Scientist: A loop glutamate, with binder arginines gathered around it, marks this site on a mobile element protein from Citrobacter freundii.

The target sequence is: MISLPDSTEIYIGVEPIHMNKSFDGLAALVSDVIEQNPLSGKLFVFRNRRKDKLKIFYWDRNGFVIWYKRLDKGRFKFPKSDALSYSITQEDLKLLLDGINLDKLKRFPELYYQAAL

The starting minibinder, 63 residues long, is: DIIAILRTLKNIAKAANRELGKNFGKSKIGKEIRRAIARLIIALEELLEIEEAKERARKEKNQ

A model of the two together, with the target as the first chain:
């Protein structure tokens, strides 16, 4: 994955989508389902129903980018939510892309900051 | 016209989802309905893509 500004906001789209969505299809989903601006430069993360494929969709200066990964084994594990979308940190995204279950890691969020030092 | 009907239904679903977010966005039932509407919006976009592709193919054949 190419480097991103530290301030880049990242949103998980909770509903699964077909991975055959093109650039225009993903932009419509960001607008219509996430209710955010697809041109904002924020990262929008979607997975398929089987949870083995993931797309990250964003605007980069002069064009849309799709970053697409298929797990050979395992599933992408999104934190549980009843919302349509939610934000995550860049550190959490890296863990998610490795197949780690963030819900099992976060028992004491403030202790995490202290313990990681 | 099926394309026009599907577009209208999608626009109604989008408007309903925004209004539910304003008035019932934190309630359990509001979140459940918004998730169902989101799935409907996704399905309608897929169906519109199919029907619009058929319409383009028909116009190319007639030209």
């Amino acid at each position: 994955m190419i480097s991103l500004p530290d301030s880049t906001e990242i949103y998980i789209g909770v509903e699964p989508i077909h991975m055959n969505k093109s650039f225009d299809g993903l932009a419509a989903l960001v607008s219509d389902v996430i209710e955010q601006n697809p041109l904002s430069g924020k990262l929008f993360v979607f997975r398929n129903r089987r949870k083995d494929k993931l797309k990250i969709f964003y605007w980069d200066r002069n064009g849309f980018v799709i970053w697409y990964k298929r797990l050979d084994k395992g599933r992408f594990k999104f934190p549980k939510s009843d919302a349509l979308s939610y934000s995550i940190t860049q550190e959490d995204l890296k863990l998610l892309l490795d197949g780690i279950n963030l819900d099992k890691l976060k028992r004491f969020p403030e202790l995490y900051y202290q313990a990681a030092l | 016209d099926i394309i026009a009907i599907l577009r209208t239904l999608k626009n109604i679903a989008k408007a309903a989802n925004r209004e539910l977010g304003k008035n019932f966005g934190k309630s359990k039932i509001g979140k459940e309905i918004r998730r169902a509407i989101a799935r409907l919006i996704i399905a309608l976009e897929e169906l519109l893509e199919i029907e619009e592709a058929k319409e383009r193919a028909r116009k190319e054949k007639n030209q």

How do they meet?

Colleague: Every structure and outcome here is computed, and none rests on a binding measurement. That glutamate is target Glu15. The binder's second helix lies across it and neighbouring hydrophobic residues, while the first helix reaches target Asp32. Each step is compared with the template, the best design so far.

Scientist: Binder Glu46 rests against target His18 and forms a salt bridge with target Lys21. What does Glu46Thr do?

Colleague: Predicted binding is essentially unchanged, so the template stays. Threonine hydrogen-bonds to Lys21, which may make up for the contacts it gives up.

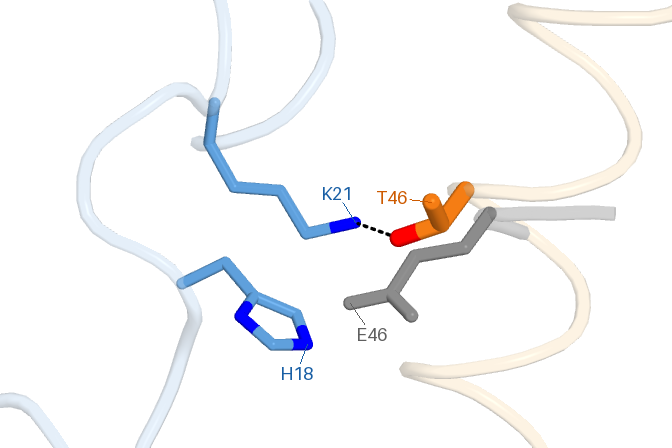
Glu46Thr beside target His18 and Lys21, with the old side chain gray, the new one orange and target residues blue. Each close-up shows one of several predicted models, with close polar atoms joined by dashes; the text counts only contacts that most of the models share.

Scientist: Binder Arg35 pairs with target Glu15, hydrogen-bonds to the backbone of target Ser81 and leans on target Leu84. What about Arg35Ile?

Colleague: It comes out behind in the prediction and is dropped. No reliable bound arrangement emerges, but isoleucine presumably cannot replace the polar contacts of arginine's charged tip.

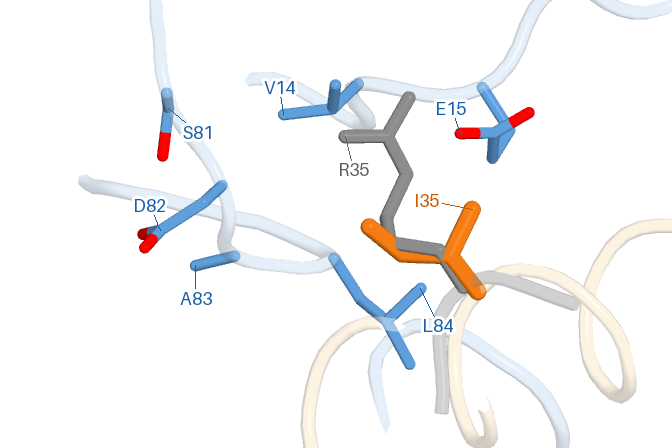
Arg35Ile with target residues including Glu15, Ser81 and Leu84.

Scientist: Next door, binder Arg34 makes a salt bridge with target Glu35. How does Arg34Ile fare?

Colleague: The change is expected to hurt, and Arg34 stays. The variant's placement is uncertain, though losing the charge pair is a plausible cause.

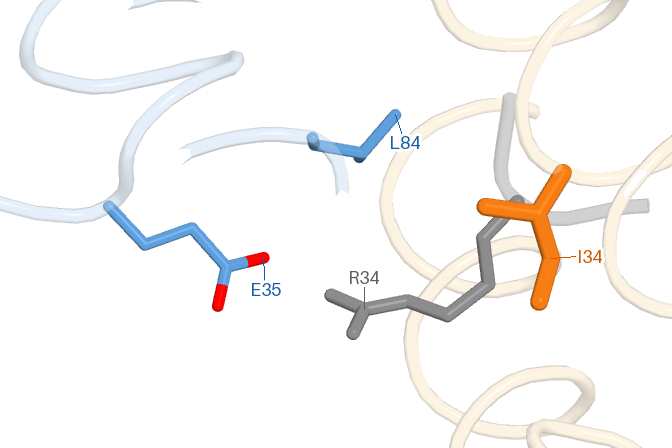
Arg34Ile near target Glu35 and Leu84.

Scientist: Back at binder Glu46, with its contacts to target His18 and Lys21, what happens with Glu46Asp?

Colleague: Predicted binding is improved, and this becomes the template. Aspartate keeps the Lys21 salt bridge but no longer rests on His18. Being one carbon shorter, it may hold the charge in place with less flexibility to lose on binding.

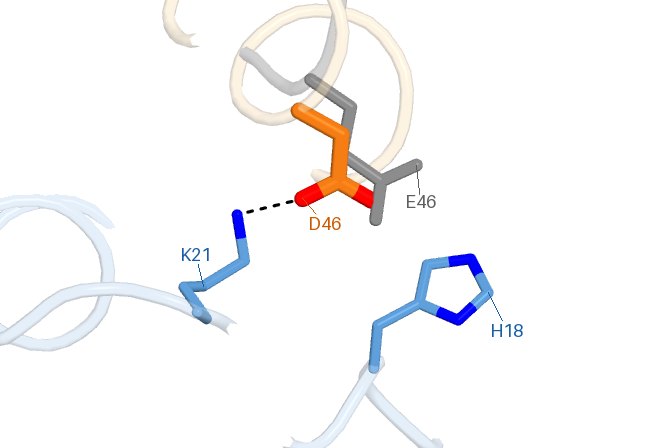
Glu46Asp beside target His18 and Lys21.

Scientist: On the first helix, binder Lys14 lies against target Asp32 and pairs with its charge. What does Lys14Asn give?

Colleague: The prediction is about level, so the template keeps lysine. Asparagine still touches Asp32 and hydrogen-bonds to it, while binder Glu45 gains contact with target Gly25. The salt bridge from this position seems replaceable.

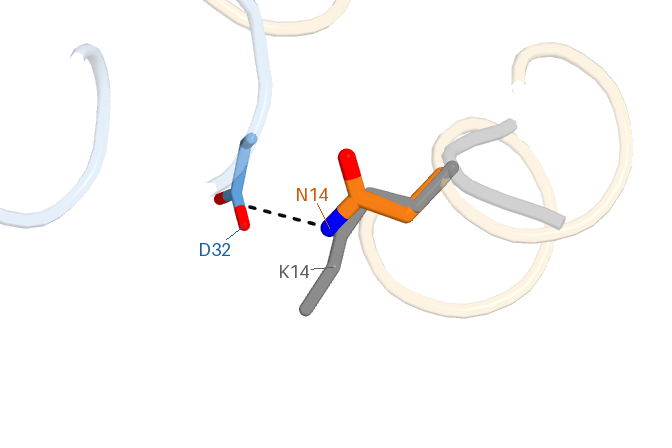
Lys14Asn beside target Asp32.

Scientist: Binder Arg39, on the second helix, lies along target Glu15 and forms a salt bridge with it. And Arg39His?

Colleague: Predicted binding is greatly reduced, and Arg39 is retained. Histidine touches Glu15 and hydrogen-bonds to it, but binder Arg35 loses its bond to the target Ser81 backbone, and binder Ile42 loses contact with target Ile17. A shorter, mostly neutral side chain probably both weakens the charge pairing and unsettles its neighbours.

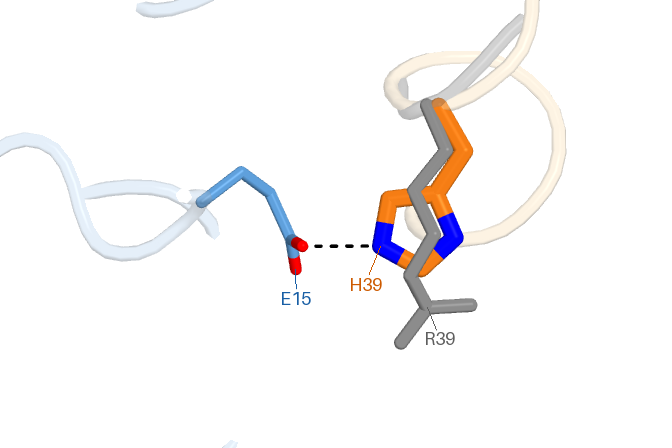
Arg39His beside target Glu15.

Scientist: Suppose binder Lys14, still paired with target Asp32, takes an aromatic ring through Lys14Tyr.

Colleague: That comes out far behind in the prediction and is set aside. There is no dependable model of its contacts. Since the smaller asparagine is tolerated, the rigid ring may be too bulky beside the target's helix.

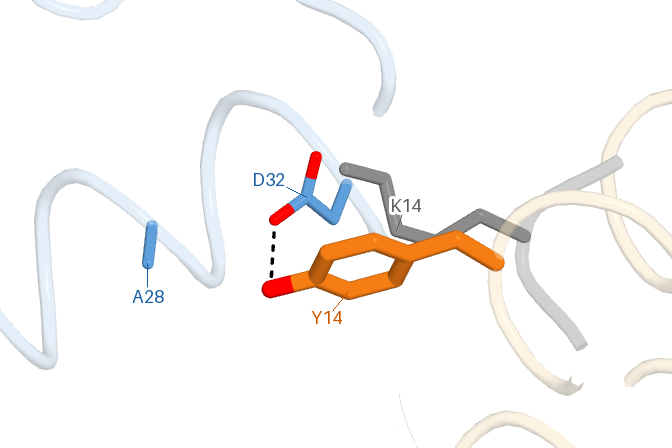
Lys14Tyr near target Ala28 and Asp32.

Scientist: Binder Arg18, a turn further along, only grazes target Glu35. Does Arg18Asn matter?

Colleague: It leaves predicted binding about the same, and the template keeps Arg18. Asparagine also just brushes Glu35, suggesting that this position contributes little in the present template.

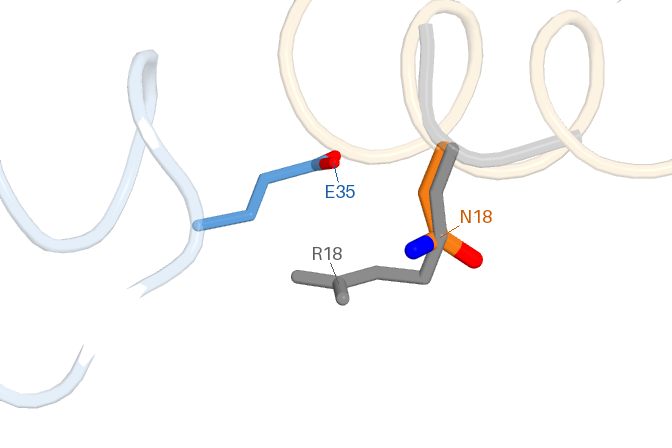
Arg18Asn near target Glu35.

Scientist: The template's Asp46 has its salt bridge with target Lys21. What follows from Asp46Tyr?

Colleague: Predicted binding is reduced, so aspartate remains. Tyrosine settles against target His18, but the bridge is gone. Contact with the histidine apparently does not repay the loss of a partner for the lysine.

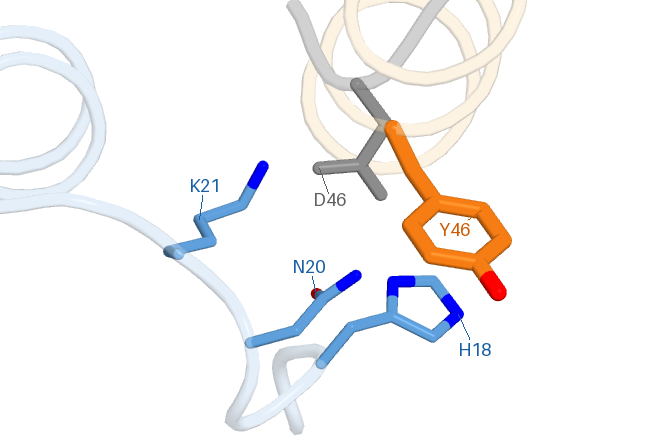
Asp46Tyr with target His18, Asn20 and Lys21.

Scientist: Binder Arg35 still reaches target Glu15, Leu84 and the Ser81 backbone. How does the polar change Arg35Asn do?

Colleague: It is expected to hurt badly and is not kept. The binder cannot be placed with confidence. With both isoleucine and asparagine falling short, the position probably needs arginine's combination of reach and positive charge.

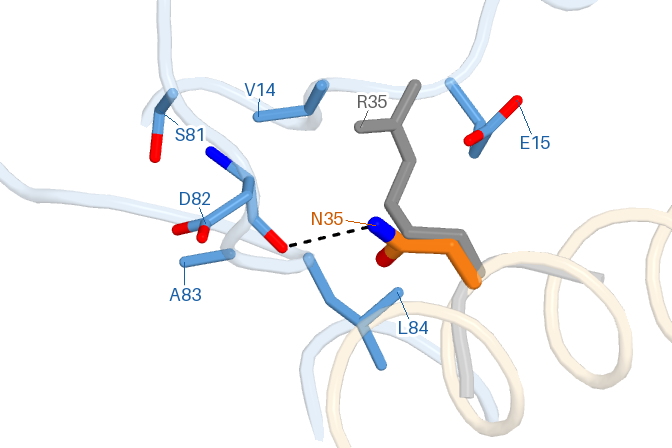
Arg35Asn with target residues including Glu15, Ser81 and Leu84.

Scientist: What about Lys14Val, in place of the binder lysine that touches target Asp32 and bridges to it?

Colleague: Valine comes out ahead in the prediction and joins Asp46 in the template. It sits against Asp32, while binder Lys10 and Arg18 now form salt bridges with that aspartate. Arg18 also hydrogen-bonds to the backbone of target Ser31. A compact nonpolar residue may leave the carboxylate free for these neighbours, whereas lysine and asparagine engage it themselves and tyrosine may crowd it.

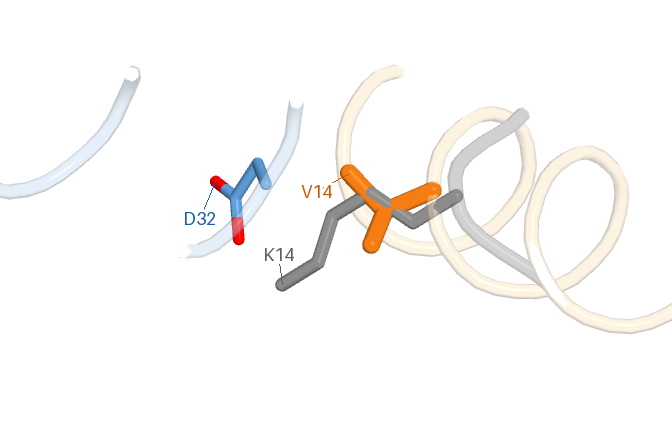
Lys14Val beside target Asp32.

Scientist: The binder's own Glu32, on the second helix, has no consistent contact with the target. What does reversing its charge with Glu32Lys do?

Colleague: It is expected to help, and is carried into the template. Lysine makes no lasting contact either, so contacts do not explain the gain. One possibility is longer-range attraction to this acid-rich face of the target.

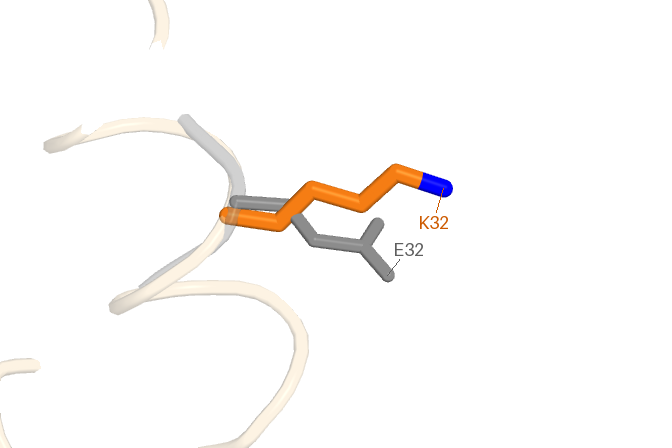
Glu32Lys on the binder, with no target residue close enough to be drawn.

Scientist: On the same helix, binder Ala38 lightly brushes target Glu15, Val33 and Leu84. How does Ala38Met turn out?

Colleague: Predicted binding is sharply reduced, so alanine stays. Methionine makes fuller contact with those same residues, but more contact need not mean a better fit. The space is probably too tight to take it without strain.

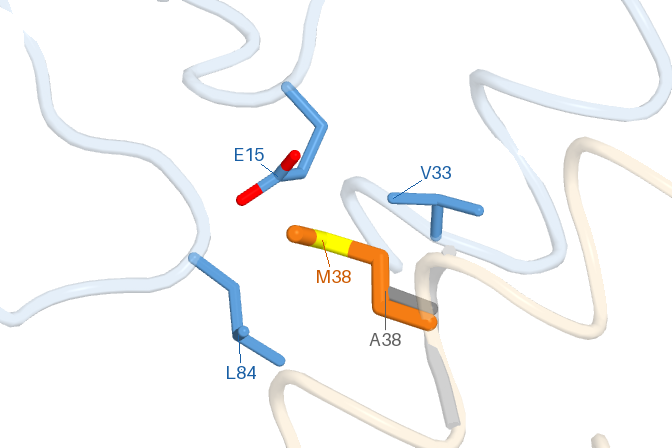
Ala38Met among target Glu15, Val33 and Leu84.

Scientist: Binder Lys10, on the first helix, now pairs with target Asp32. What is the effect of Lys10Ser?

Colleague: This step falls behind in the prediction, and Lys10 is kept. Serine has no stable contact with the target, and distant binder Glu49 loses its packing against target Lys21 and its hydrogen bond to the target Ser22 backbone. The lysine's bridge may help hold the whole binder in position.

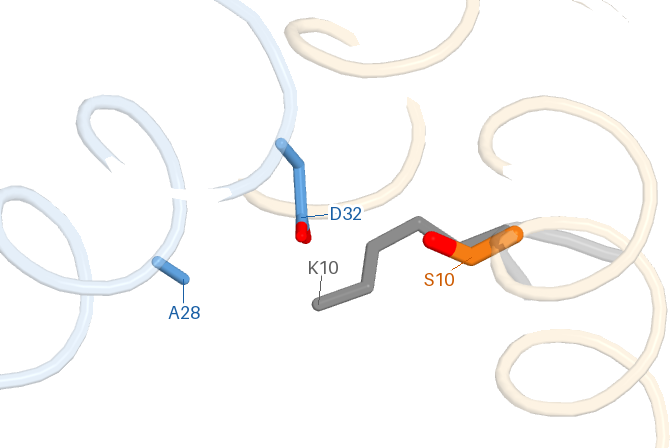
Lys10Ser near target Ala28 and Asp32.

Scientist: Binder Asn17, also on the first helix, scarcely reaches target Glu35 and Leu84. What about Asn17Arg?

Colleague: The prediction puts it far behind, leaving the template as it is. No trustworthy bound structure results. Despite the nearby acidic residues, there may simply be no room for arginine.

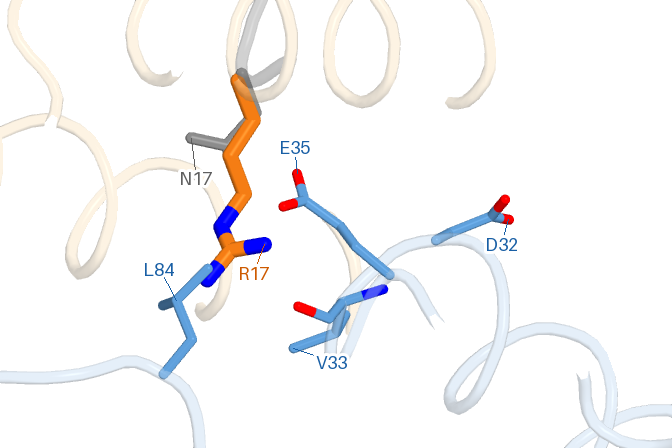
Asn17Arg laid onto the template's pose, with target Asp32, Val33, Glu35 and Leu84.

Scientist: And if binder Asp46, the partner of target Lys21, undergoes Asp46Leu?

Colleague: Predicted binding is reduced, and the change is dropped. Leucine rests on target His18 with no bridge to Lys21, and binder Glu49 also stops packing against that lysine. Taken with threonine and tyrosine, this suggests that a polar link to Lys21 matters more than covering His18.

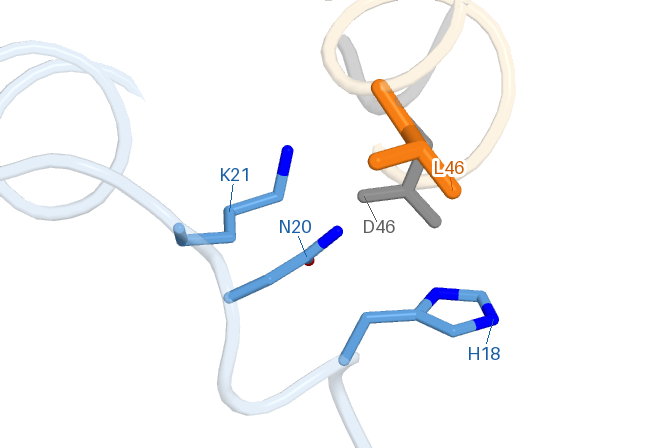
Asp46Leu with target His18, Asn20 and Lys21.

Scientist: Which design ranks highest overall?

Colleague: The one carrying Lys14Val, Glu32Lys and Glu46Asp. Its predicted binding is greatly improved over the start, and its interface is modelled with confidence.

Its sequence is: DIIAILRTLKNIAVAANRELGKNFGKSKIGKKIRRAIARLIIALEDLLEIEEAKERARKEKNQ

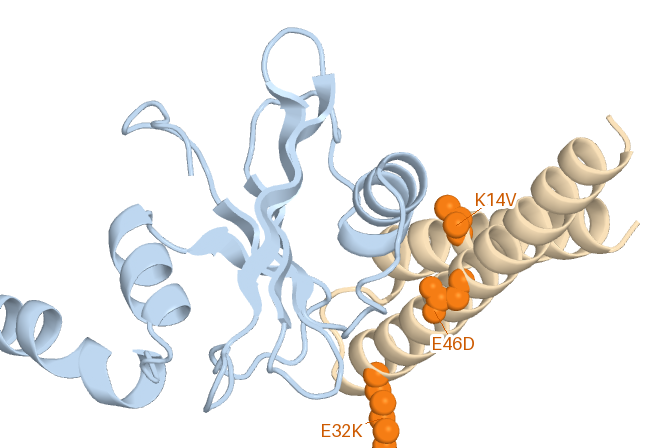
The whole final complex, with the target pale blue, the binder pale orange and the side chains that differ from the start as orange spheres.

Scientist: So what does this target want from a binder?

Colleague: The predictions favor long, positive side chains facing its acidic residues. Binder Arg35 and Arg39 engage target Glu15, binder Arg34 pairs with target Glu35, and binder Lys10 and Arg18 meet target Asp32 on either side of a compact Val14. Lysine is also preferred to glutamate at binder position 32, without direct contact. Around target Lys21 the charges reverse, and a short acid, binder Asp46, does best of the residues tried there, with binder Glu49 alongside.

In the modelled complex, binder Ile41 covers target Val33, binder Ile42 meets target Glu15, Ile17 and Leu29, binder Glu45 lies over target Gly25 and Leu29, and binder Lys31 pairs with target Asp82, though no step tests these positions or Glu49.

The predictions argue against trading the salt bridges at binder positions 10, 34, 35 and 39 for shorter neutral residues, against hydrophobic residues at 46, and against bulky replacements such as tyrosine at 14, arginine at 17 or methionine at 38.